The target was a winged helix-turn-helix transcriptional regulator from an Ignavibacteria bacterium, or possibly one domain of it: MLKKQADIFKSLSDPNRIRILKMLQMKSMCVCEITEILGLAASTVSQHLTVLKKAGFIVDSKNGKWIDYSLNMNSGVPEIASLMTALHYMLEGDAQIKKDKLKLAKVNRLEIVKKSDR

The starting design was a 91-residue minibinder: SLEDMFDFLVRFLAKPLEEMKNGRLAVQSAIGLVLIAEDIPTSAETVEIILKILEKVKERNPEYREEINKYIKKGKEILEKAKRREREEKQ

Predicted starting complex, target first:
Amino acid sequence: MLKKQADIFKSLSDPNRIRILKMLQMKSMCVCEITEILGLAASTVSQHLTVLKKAGFIVDSKNGKWIDYSLNMNSGVPEIASLMTALHYMLEGDAQIKKDKLKLAKVNRLEIVKKSDR
Amino acid sequence: SLEDMFDFLVRFLAKPLEEMKNGRLAVQSAIGLVLIAEDIPTSAETVEIILKILEKVKERNPEYREEINKYIKKGKEILEKAKRREREEKQ
């Protein structure tokens, strides 16, 4: 019980995990799209996604050959609702969050794959 | 600390939850605060704020009254435990 609640709060103590959640408020994303915006290694982004999924903030789904991540809006876990609600209102004026949202409007998973194949 | 971060969360959410148009989300979010307080050492003052949030969310969302009353009862039990703990810590 205490360990589970502590893990939930700990999962939000990383700036990059907060950035991921704020981007997923806008739309579902694959690892490559998230990686392009964060500028981190794909393995590091995958580790962040694993932490957020285990904590209950995100779910994944298969979309063709892609795995898309989205917010867990219907978890049935009130603790997650509390924190997701707080994140909805927080950081809307933050410079990094605004930059991420601008990049999100331009990201294209198919173009990212073509670039990395070279 | 974890207690400090949770106190901030509770205080931050008080106004948004009272004013929120999405009643189901407001109720779930307020219930979440009680469940977190059950598992994390939480000051009596913070638990009192949670109870005030529940009362205001109930007033705004009467269709969820029975569910909210259940968690108000739980919050009052948590409050009494917190008050007892704080008396013992001052010895």

The site was largely helical, joining the target's Gln5 and Phe9 to its stretch from Pro78 to Met90. The binder's first helix laid hydrophobic side chains across this surface, while its second added further packing and, through Ser29 and Leu33, hydrogen bonds. All structures and changes in binding described here were computed, not measured. Every swap was made in the binder, on the current lead, meaning the best design up to that point.

The first round put valine in place of Leu9, tyrosine in place of Phe12 and alanine in place of Gly32, which seemed highly unfavorable to predicted binding. Leu9 had rested on the target's Leu83, and Phe12 on its Ala86, Tyr89 and Met90, while Gly32 grazed its Ser82. The variant could not be placed reliably, but a shorter side chain, a hydroxyl among nonpolar groups or an added methyl might each have spoiled the fit.

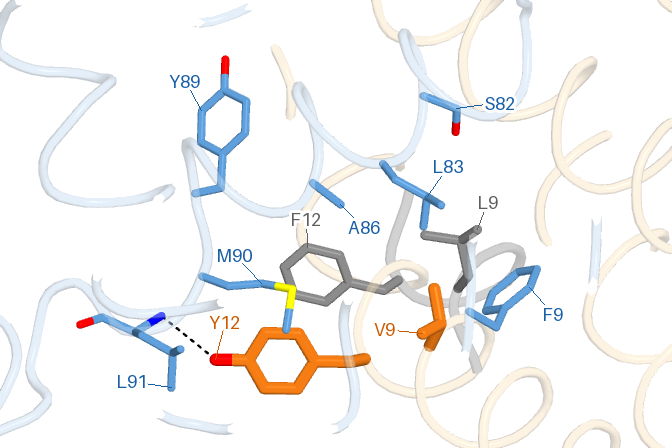
Tyrosine in place of Phe12 and valine in place of Leu9 near the target's Leu83, Ala86, Tyr89 and Met90, with old side chains gray, new ones orange and target residues blue. Dashes in these pictures mark polar contacts in a single prediction; the discussion ignores those that don't recur across predictions.

With tyrosine in place of Phe8, isoleucine in place of Phe12 and glutamate in place of Leu17, predicted affinity fell steeply. Both phenylalanines had leaned on the target's Met90, whereas Leu17 only brushed its Thr85. No dependable pose emerged, so disruption of the aromatic pair was only a plausible cause.

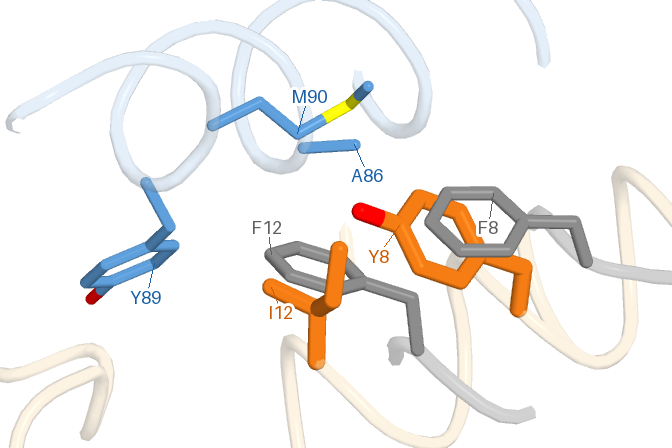
Isoleucine in place of Phe12 and tyrosine in place of Phe8, with the target's Ala86, Tyr89 and Met90.

When lysine in place of Gln28 and phenylalanine in place of Ile36 were applied, binding was expected to strengthen, and the variant became the current lead. Gln28 had hardly reached the target, but lysine lay along its Pro78 and Ala81 and hydrogen-bonded to the backbone of its Ser75. Phe36 kept the isoleucine's contacts with the target's Phe9 and Glu79 and added Gln5 and Leu83, apparently filling the space more fully. The binder's Met20 also gained contact with the target's Thr85. Either swap, or both, could have supplied the benefit.

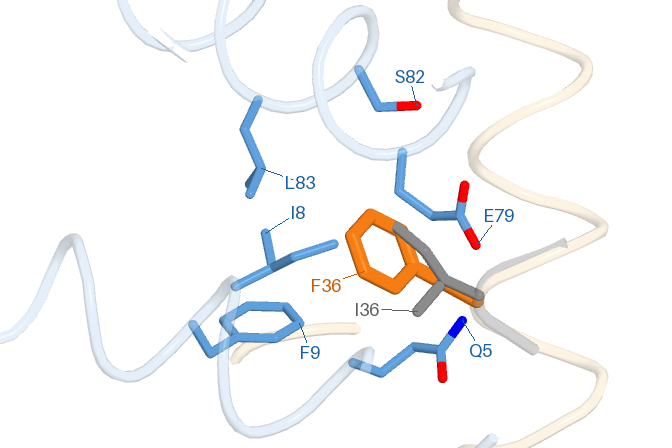
Phenylalanine in place of Ile36, with the target's Gln5, Ile8, Phe9, Glu79 and Leu83.

For asparagine in place of Leu35 and glycine in place of Asp39, the prediction was improved binding, and both were carried forward. Asn35 kept the leucine's contact with the target's Glu79 but not with Pro78, and Gly39 gave up a hydrogen bond to the target's Gln5. These losses did not explain the gain. In the starting design, however, Asp39 had sat near the like-charged Glu79, so removing it may have eased repulsion.

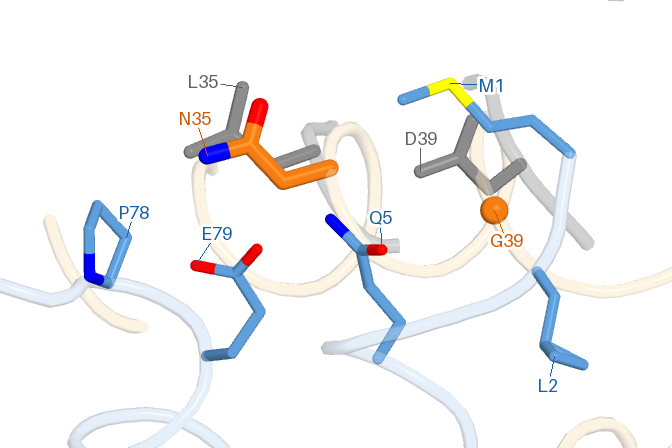
Asparagine in place of Leu35 and glycine in place of Asp39, with the target's Gln5, Pro78 and Glu79.

Glutamine in place of Phe12, with valine in place of Asn35, appeared unfavorable to computed binding. Val35 still met the target's Glu79, but Gln12 lost the ring's packing on Ala86 and Tyr89 and scarcely reached Met90. The binder's Met20 also left the target's Thr85. Uncovering the hydrophobic patch was the likelier cost.

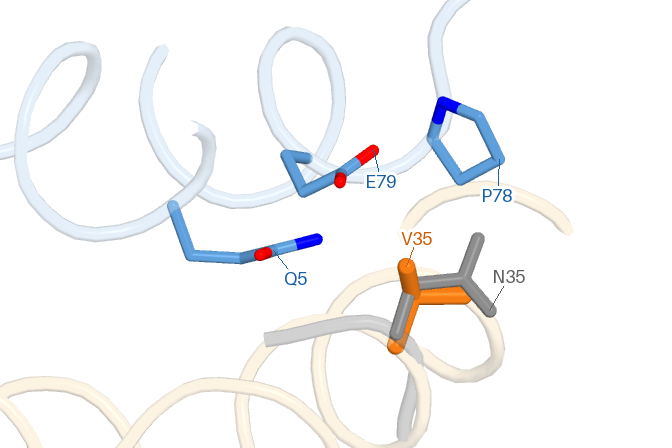
Valine in place of Asn35, with the target's Gln5, Pro78 and Glu79.

Putting leucine in place of Phe12 and methionine in place of Leu13 lowered predicted affinity. Met13 preserved the contacts with the target's Ser82, Thr85 and Ala86, but Leu12 fell short of its Tyr89. Nearby, the binder's Phe8 and Met20 lost contacts, and its Leu9 shifted from the target's Leu83 to Ala86. Hydrophobic character alone did not seem sufficient, and shape probably mattered too.

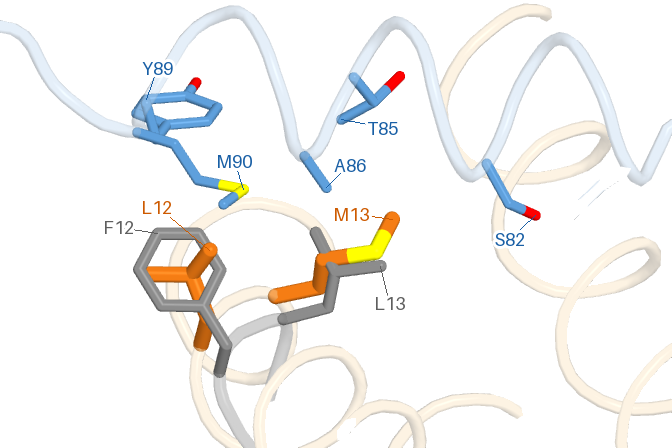
Methionine in place of Leu13 and leucine in place of Phe12, with the target's Ser82, Thr85, Ala86, Tyr89 and Met90.

Once tyrosine in place of Leu25 and arginine in place of Gly32 were introduced, binding was expected to weaken greatly. Leu25 had lightly touched the target's Ala81 and Thr85, and Gly32 its Pro78, Glu79 and Ser82. The model gave no trustworthy arrangement. A glycine facing the target can mark a gap too narrow for a side chain, which would fit both the alanine and arginine variants, although neither swap was tested alone.

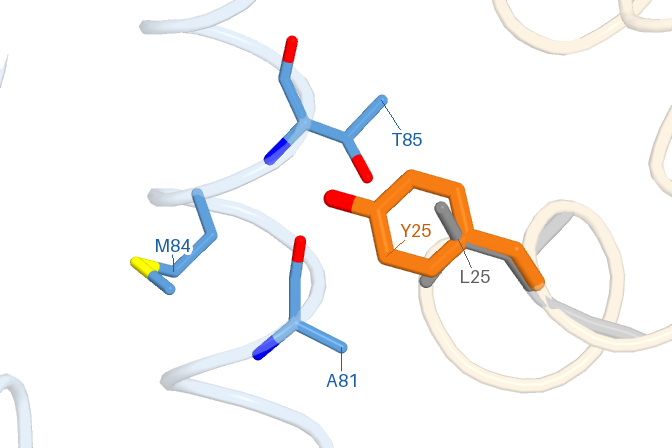
Tyrosine in place of Leu25, laid onto the earlier design's pose, with the target's Ala81, Met84 and Thr85.

The computed verdict on alanine in place of Leu13 and phenylalanine in place of Met20 was much weaker binding. Leucine had spanned the target's Ser82, Thr85 and Ala86, whereas alanine only skimmed Ala86, a contact that the binder's Phe12 also lost. Phe20 met the target's Tyr89 instead of Thr85, which presumably could not offset a hollow in the hydrophobic face.

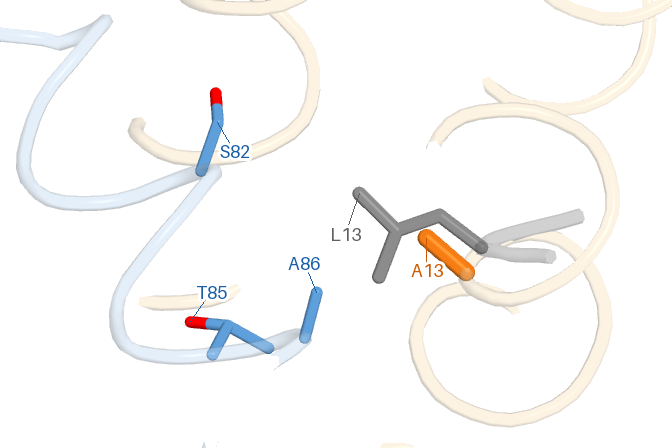
Alanine in place of Leu13, with the target's Ser82, Thr85 and Ala86.

Lysine in place of Leu13 and tyrosine in place of Phe36 seemed strongly detrimental to predicted binding. In the current lead, Leu13 covered the target's Ser82, Thr85 and Ala86, and Phe36 nestled among its Gln5, Ile8, Phe9, Glu79 and Leu83. The new pose was too uncertain to interpret, but burying a charge or a hydroxyl without a partner would have been costly.

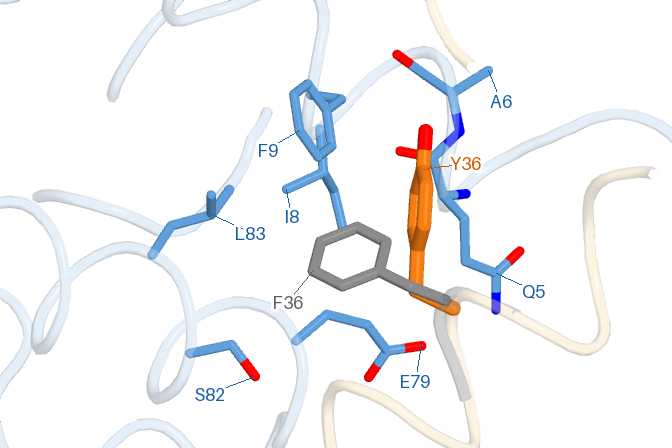
Tyrosine in place of Phe36, laid onto the earlier design's pose, with the target's Gln5, Ile8, Phe9, Glu79 and Leu83.

With methionine in place of both Leu2 and Phe36, modelled affinity dropped. Met2 added the target's Lys10 to existing contacts with Ala6 and Phe9. Met36 kept the target's Glu79 and Leu83 but lost Gln5, Ile8 and Phe9, and the binder's Leu9 and Met20 shed contacts too. A narrow, flexible chain apparently could not bridge the two parts of the site as the ring had.

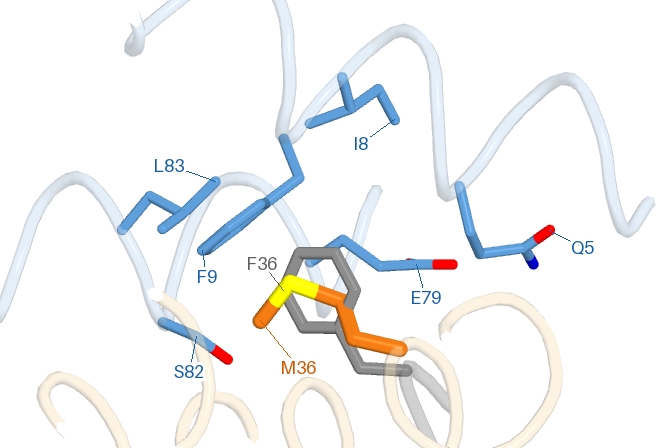
Methionine in place of Phe36, with the target's Gln5, Ile8, Phe9, Glu79 and Leu83.

When valine in place of Phe12 and glutamine in place of Ser29 were applied, binding was predicted to weaken sharply, with no credible pose. Ser29 had hydrogen-bonded to the backbone of the target's Ala81, to its Thr85 and, through the binder's own backbone, to its Ser82. Glutamine may have been too long for that close network, and valine too small to replace the ring over the target's Tyr89.

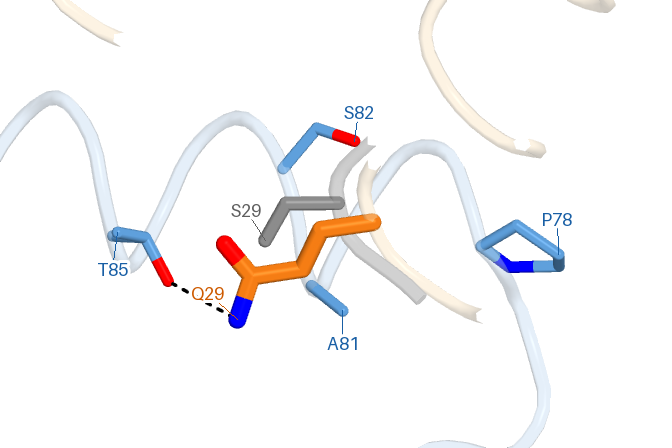
Glutamine in place of Ser29, with the target's Pro78, Ala81, Ser82 and Thr85.

For arginine in place of Leu33 and asparagine in place of Phe36, the computed result was far poorer binding. The backbone of Leu33 had hydrogen-bonded to the target's Ser82, so a bulky charge there risked disturbing a close approach. Asparagine, meanwhile, offered little to the target's Phe9 and Leu83. Without a reliable complex, both explanations remained conjecture.

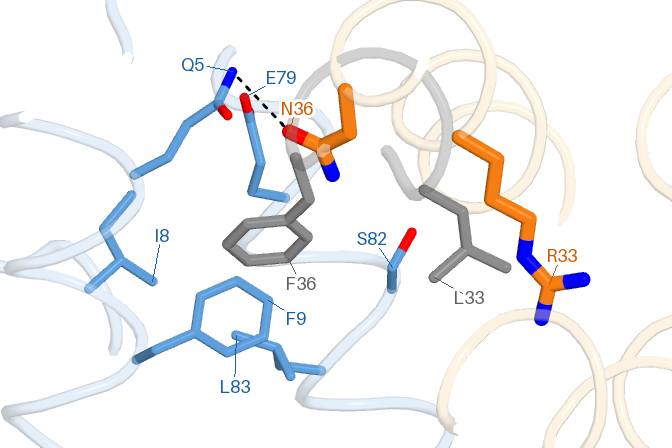
Asparagine in place of Phe36 and arginine in place of Leu33, with the target's Gln5, Phe9, Glu79, Ser82 and Leu83.

Leucine in place of Phe6, glutamine in place of Leu25 and valine in place of Ile68 appeared favorable to predicted binding, and all three entered the current lead. Gln25 turned a glancing contact into a hydrogen bond with the target's Thr85, and the backbone of the binder's Asn35 gained one with the target's Gln5. Leu6 largely withdrew from the target's Phe9, the binder's Phe36 lost the target's Ile8, and position 68 had no steady contact before or after. The new bonds were a plausible, though not isolated, source of the gain.

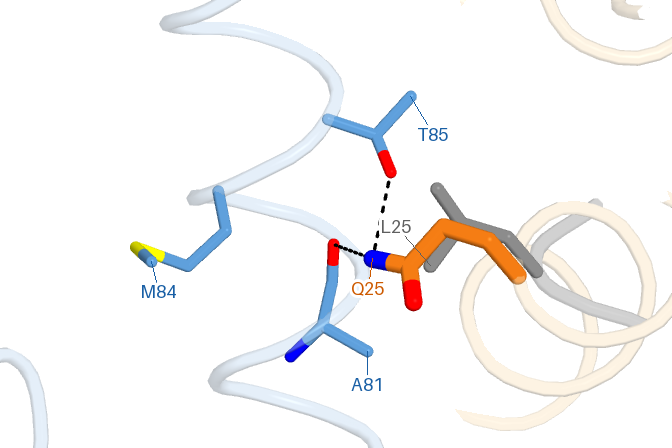
Glutamine in place of Leu25, with the target's Ala81, Met84 and Thr85.

Putting leucine in place of Met5 and tryptophan in place of Leu13 made predicted affinity plunge. Met5 had rested on the target's Phe9, and Leu13 directly against the helix bearing its Ser82, Thr85 and Ala86. No pose could be assigned with confidence, but the large indole may have held the helices apart.

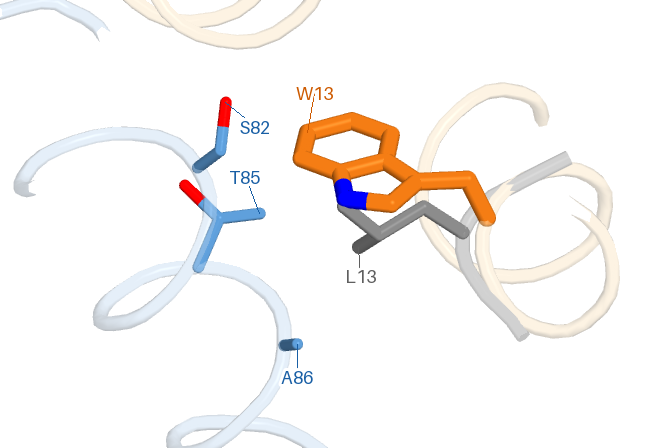
Tryptophan in place of Leu13, with the target's Ser82, Thr85 and Ala86.

With phenylalanine in place of Met5 and histidine in place of Phe12, binding was expected to weaken substantially. Position 5 still met the target's Phe9, but His12 retained only Met90, losing Ala86 and Tyr89, and the binder's Met20 left the target's Thr85. A smaller, more polar ring seemed a poor match for this patch.

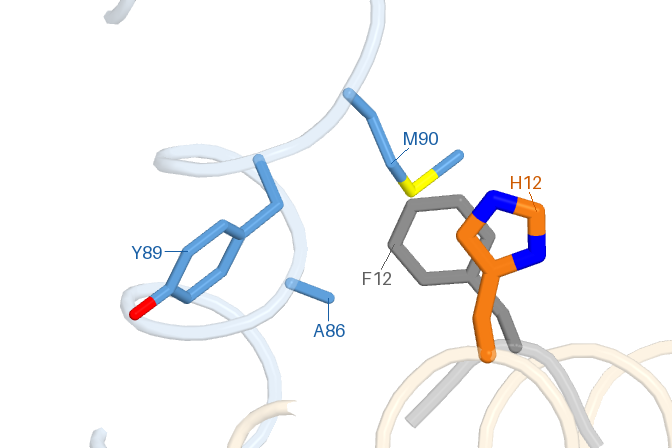
Histidine in place of Phe12, with the target's Ala86, Tyr89 and Met90.

The prediction for tyrosine in place of Leu13 and glutamine in place of Asn35 was severely weakened binding. Tyr13 kept the leucine's packing partners and added hydrogen bonds to the backbone of the target's Ser82 and Ala86, while Gln35 preserved the contacts with its Gln5 and Glu79. The contacts did not account for the decline, although crowding by the ring was possible.

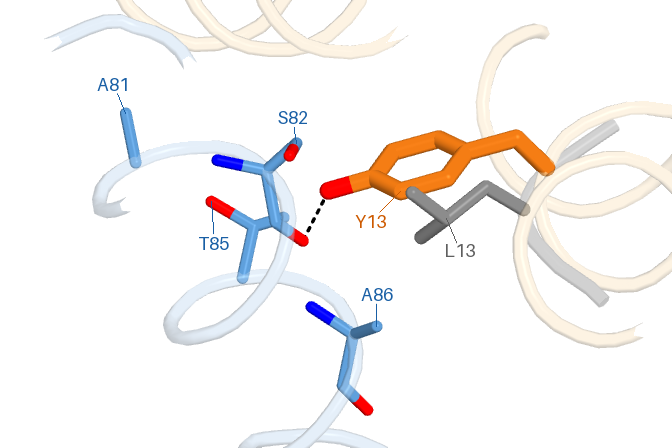
Tyrosine in place of Leu13, with the target's Ala81, Ser82, Thr85 and Ala86.

Proline in place of Leu13, with aspartate in place of Glu38, seemed very unfavorable to computed binding and left the pose unresolved. Glu38 had touched the target's Met1, which a shorter chain might have missed. Proline probably mattered more, since it removed the leucine covering the target's Ser82, Thr85 and Ala86 and could have distorted the binder's first helix.

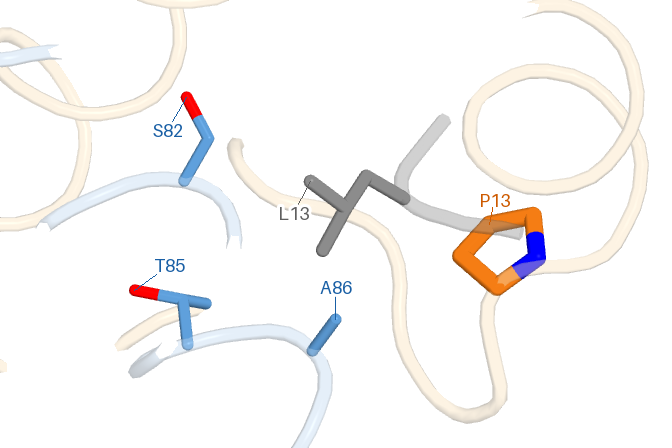
Proline in place of Leu13, laid onto the earlier design's pose, with the target's Ser82, Thr85 and Ala86.

The best design overall thus carried Leu6, Gln25, Lys28, Asn35, Phe36, Gly39 and Val68. It was predicted to bind far better than the start, with a confidently modelled interface.

Its sequence was: SLEDMLDFLVRFLAKPLEEMKNGRQAVKSAIGLVNFAEGIPTSAETVEIILKILEKVKERNPEYREEVNKYIKKGKEILEKAKRREREEKQ

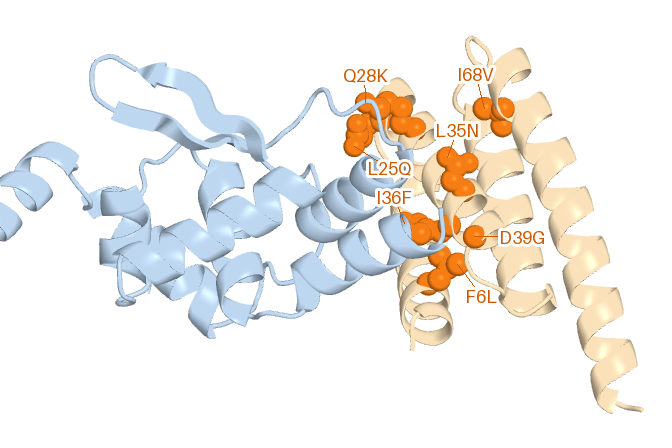
The final complex, with the target pale blue, the binder pale orange and side chains that differ from the start as orange spheres.

Taken together, the predictions favored a closely fitted hydrophobic core on the binder: phenylalanine at position 12 over the target's Ala86, Tyr89 and Met90, leucine at 13 against its Ser82, Thr85 and Ala86, and phenylalanine at 36 bridging its Phe9 and Leu83. The binder's Leu2, Met5, Phe8 and Leu9 extended this surface. Around it, the favored design kept small residues at close approaches, namely Ser29 with its hydrogen bonds and Gly32. It also offered polar partners, Gln25 for the target's Thr85 and Lys28 for the backbone of its Ser75, and carried neutral Asn35 and Gly39 near the acidic end of the site at the target's Glu79.

The predictions disfavored smaller or more polar residues at positions 12 and 36, every tested replacement of Leu13, and added bulk at 29 or 32. Because swaps always came in groups, these preferences rested on combined changes, and the evidence was firmest at positions 12, 13 and 36, where the pattern recurred.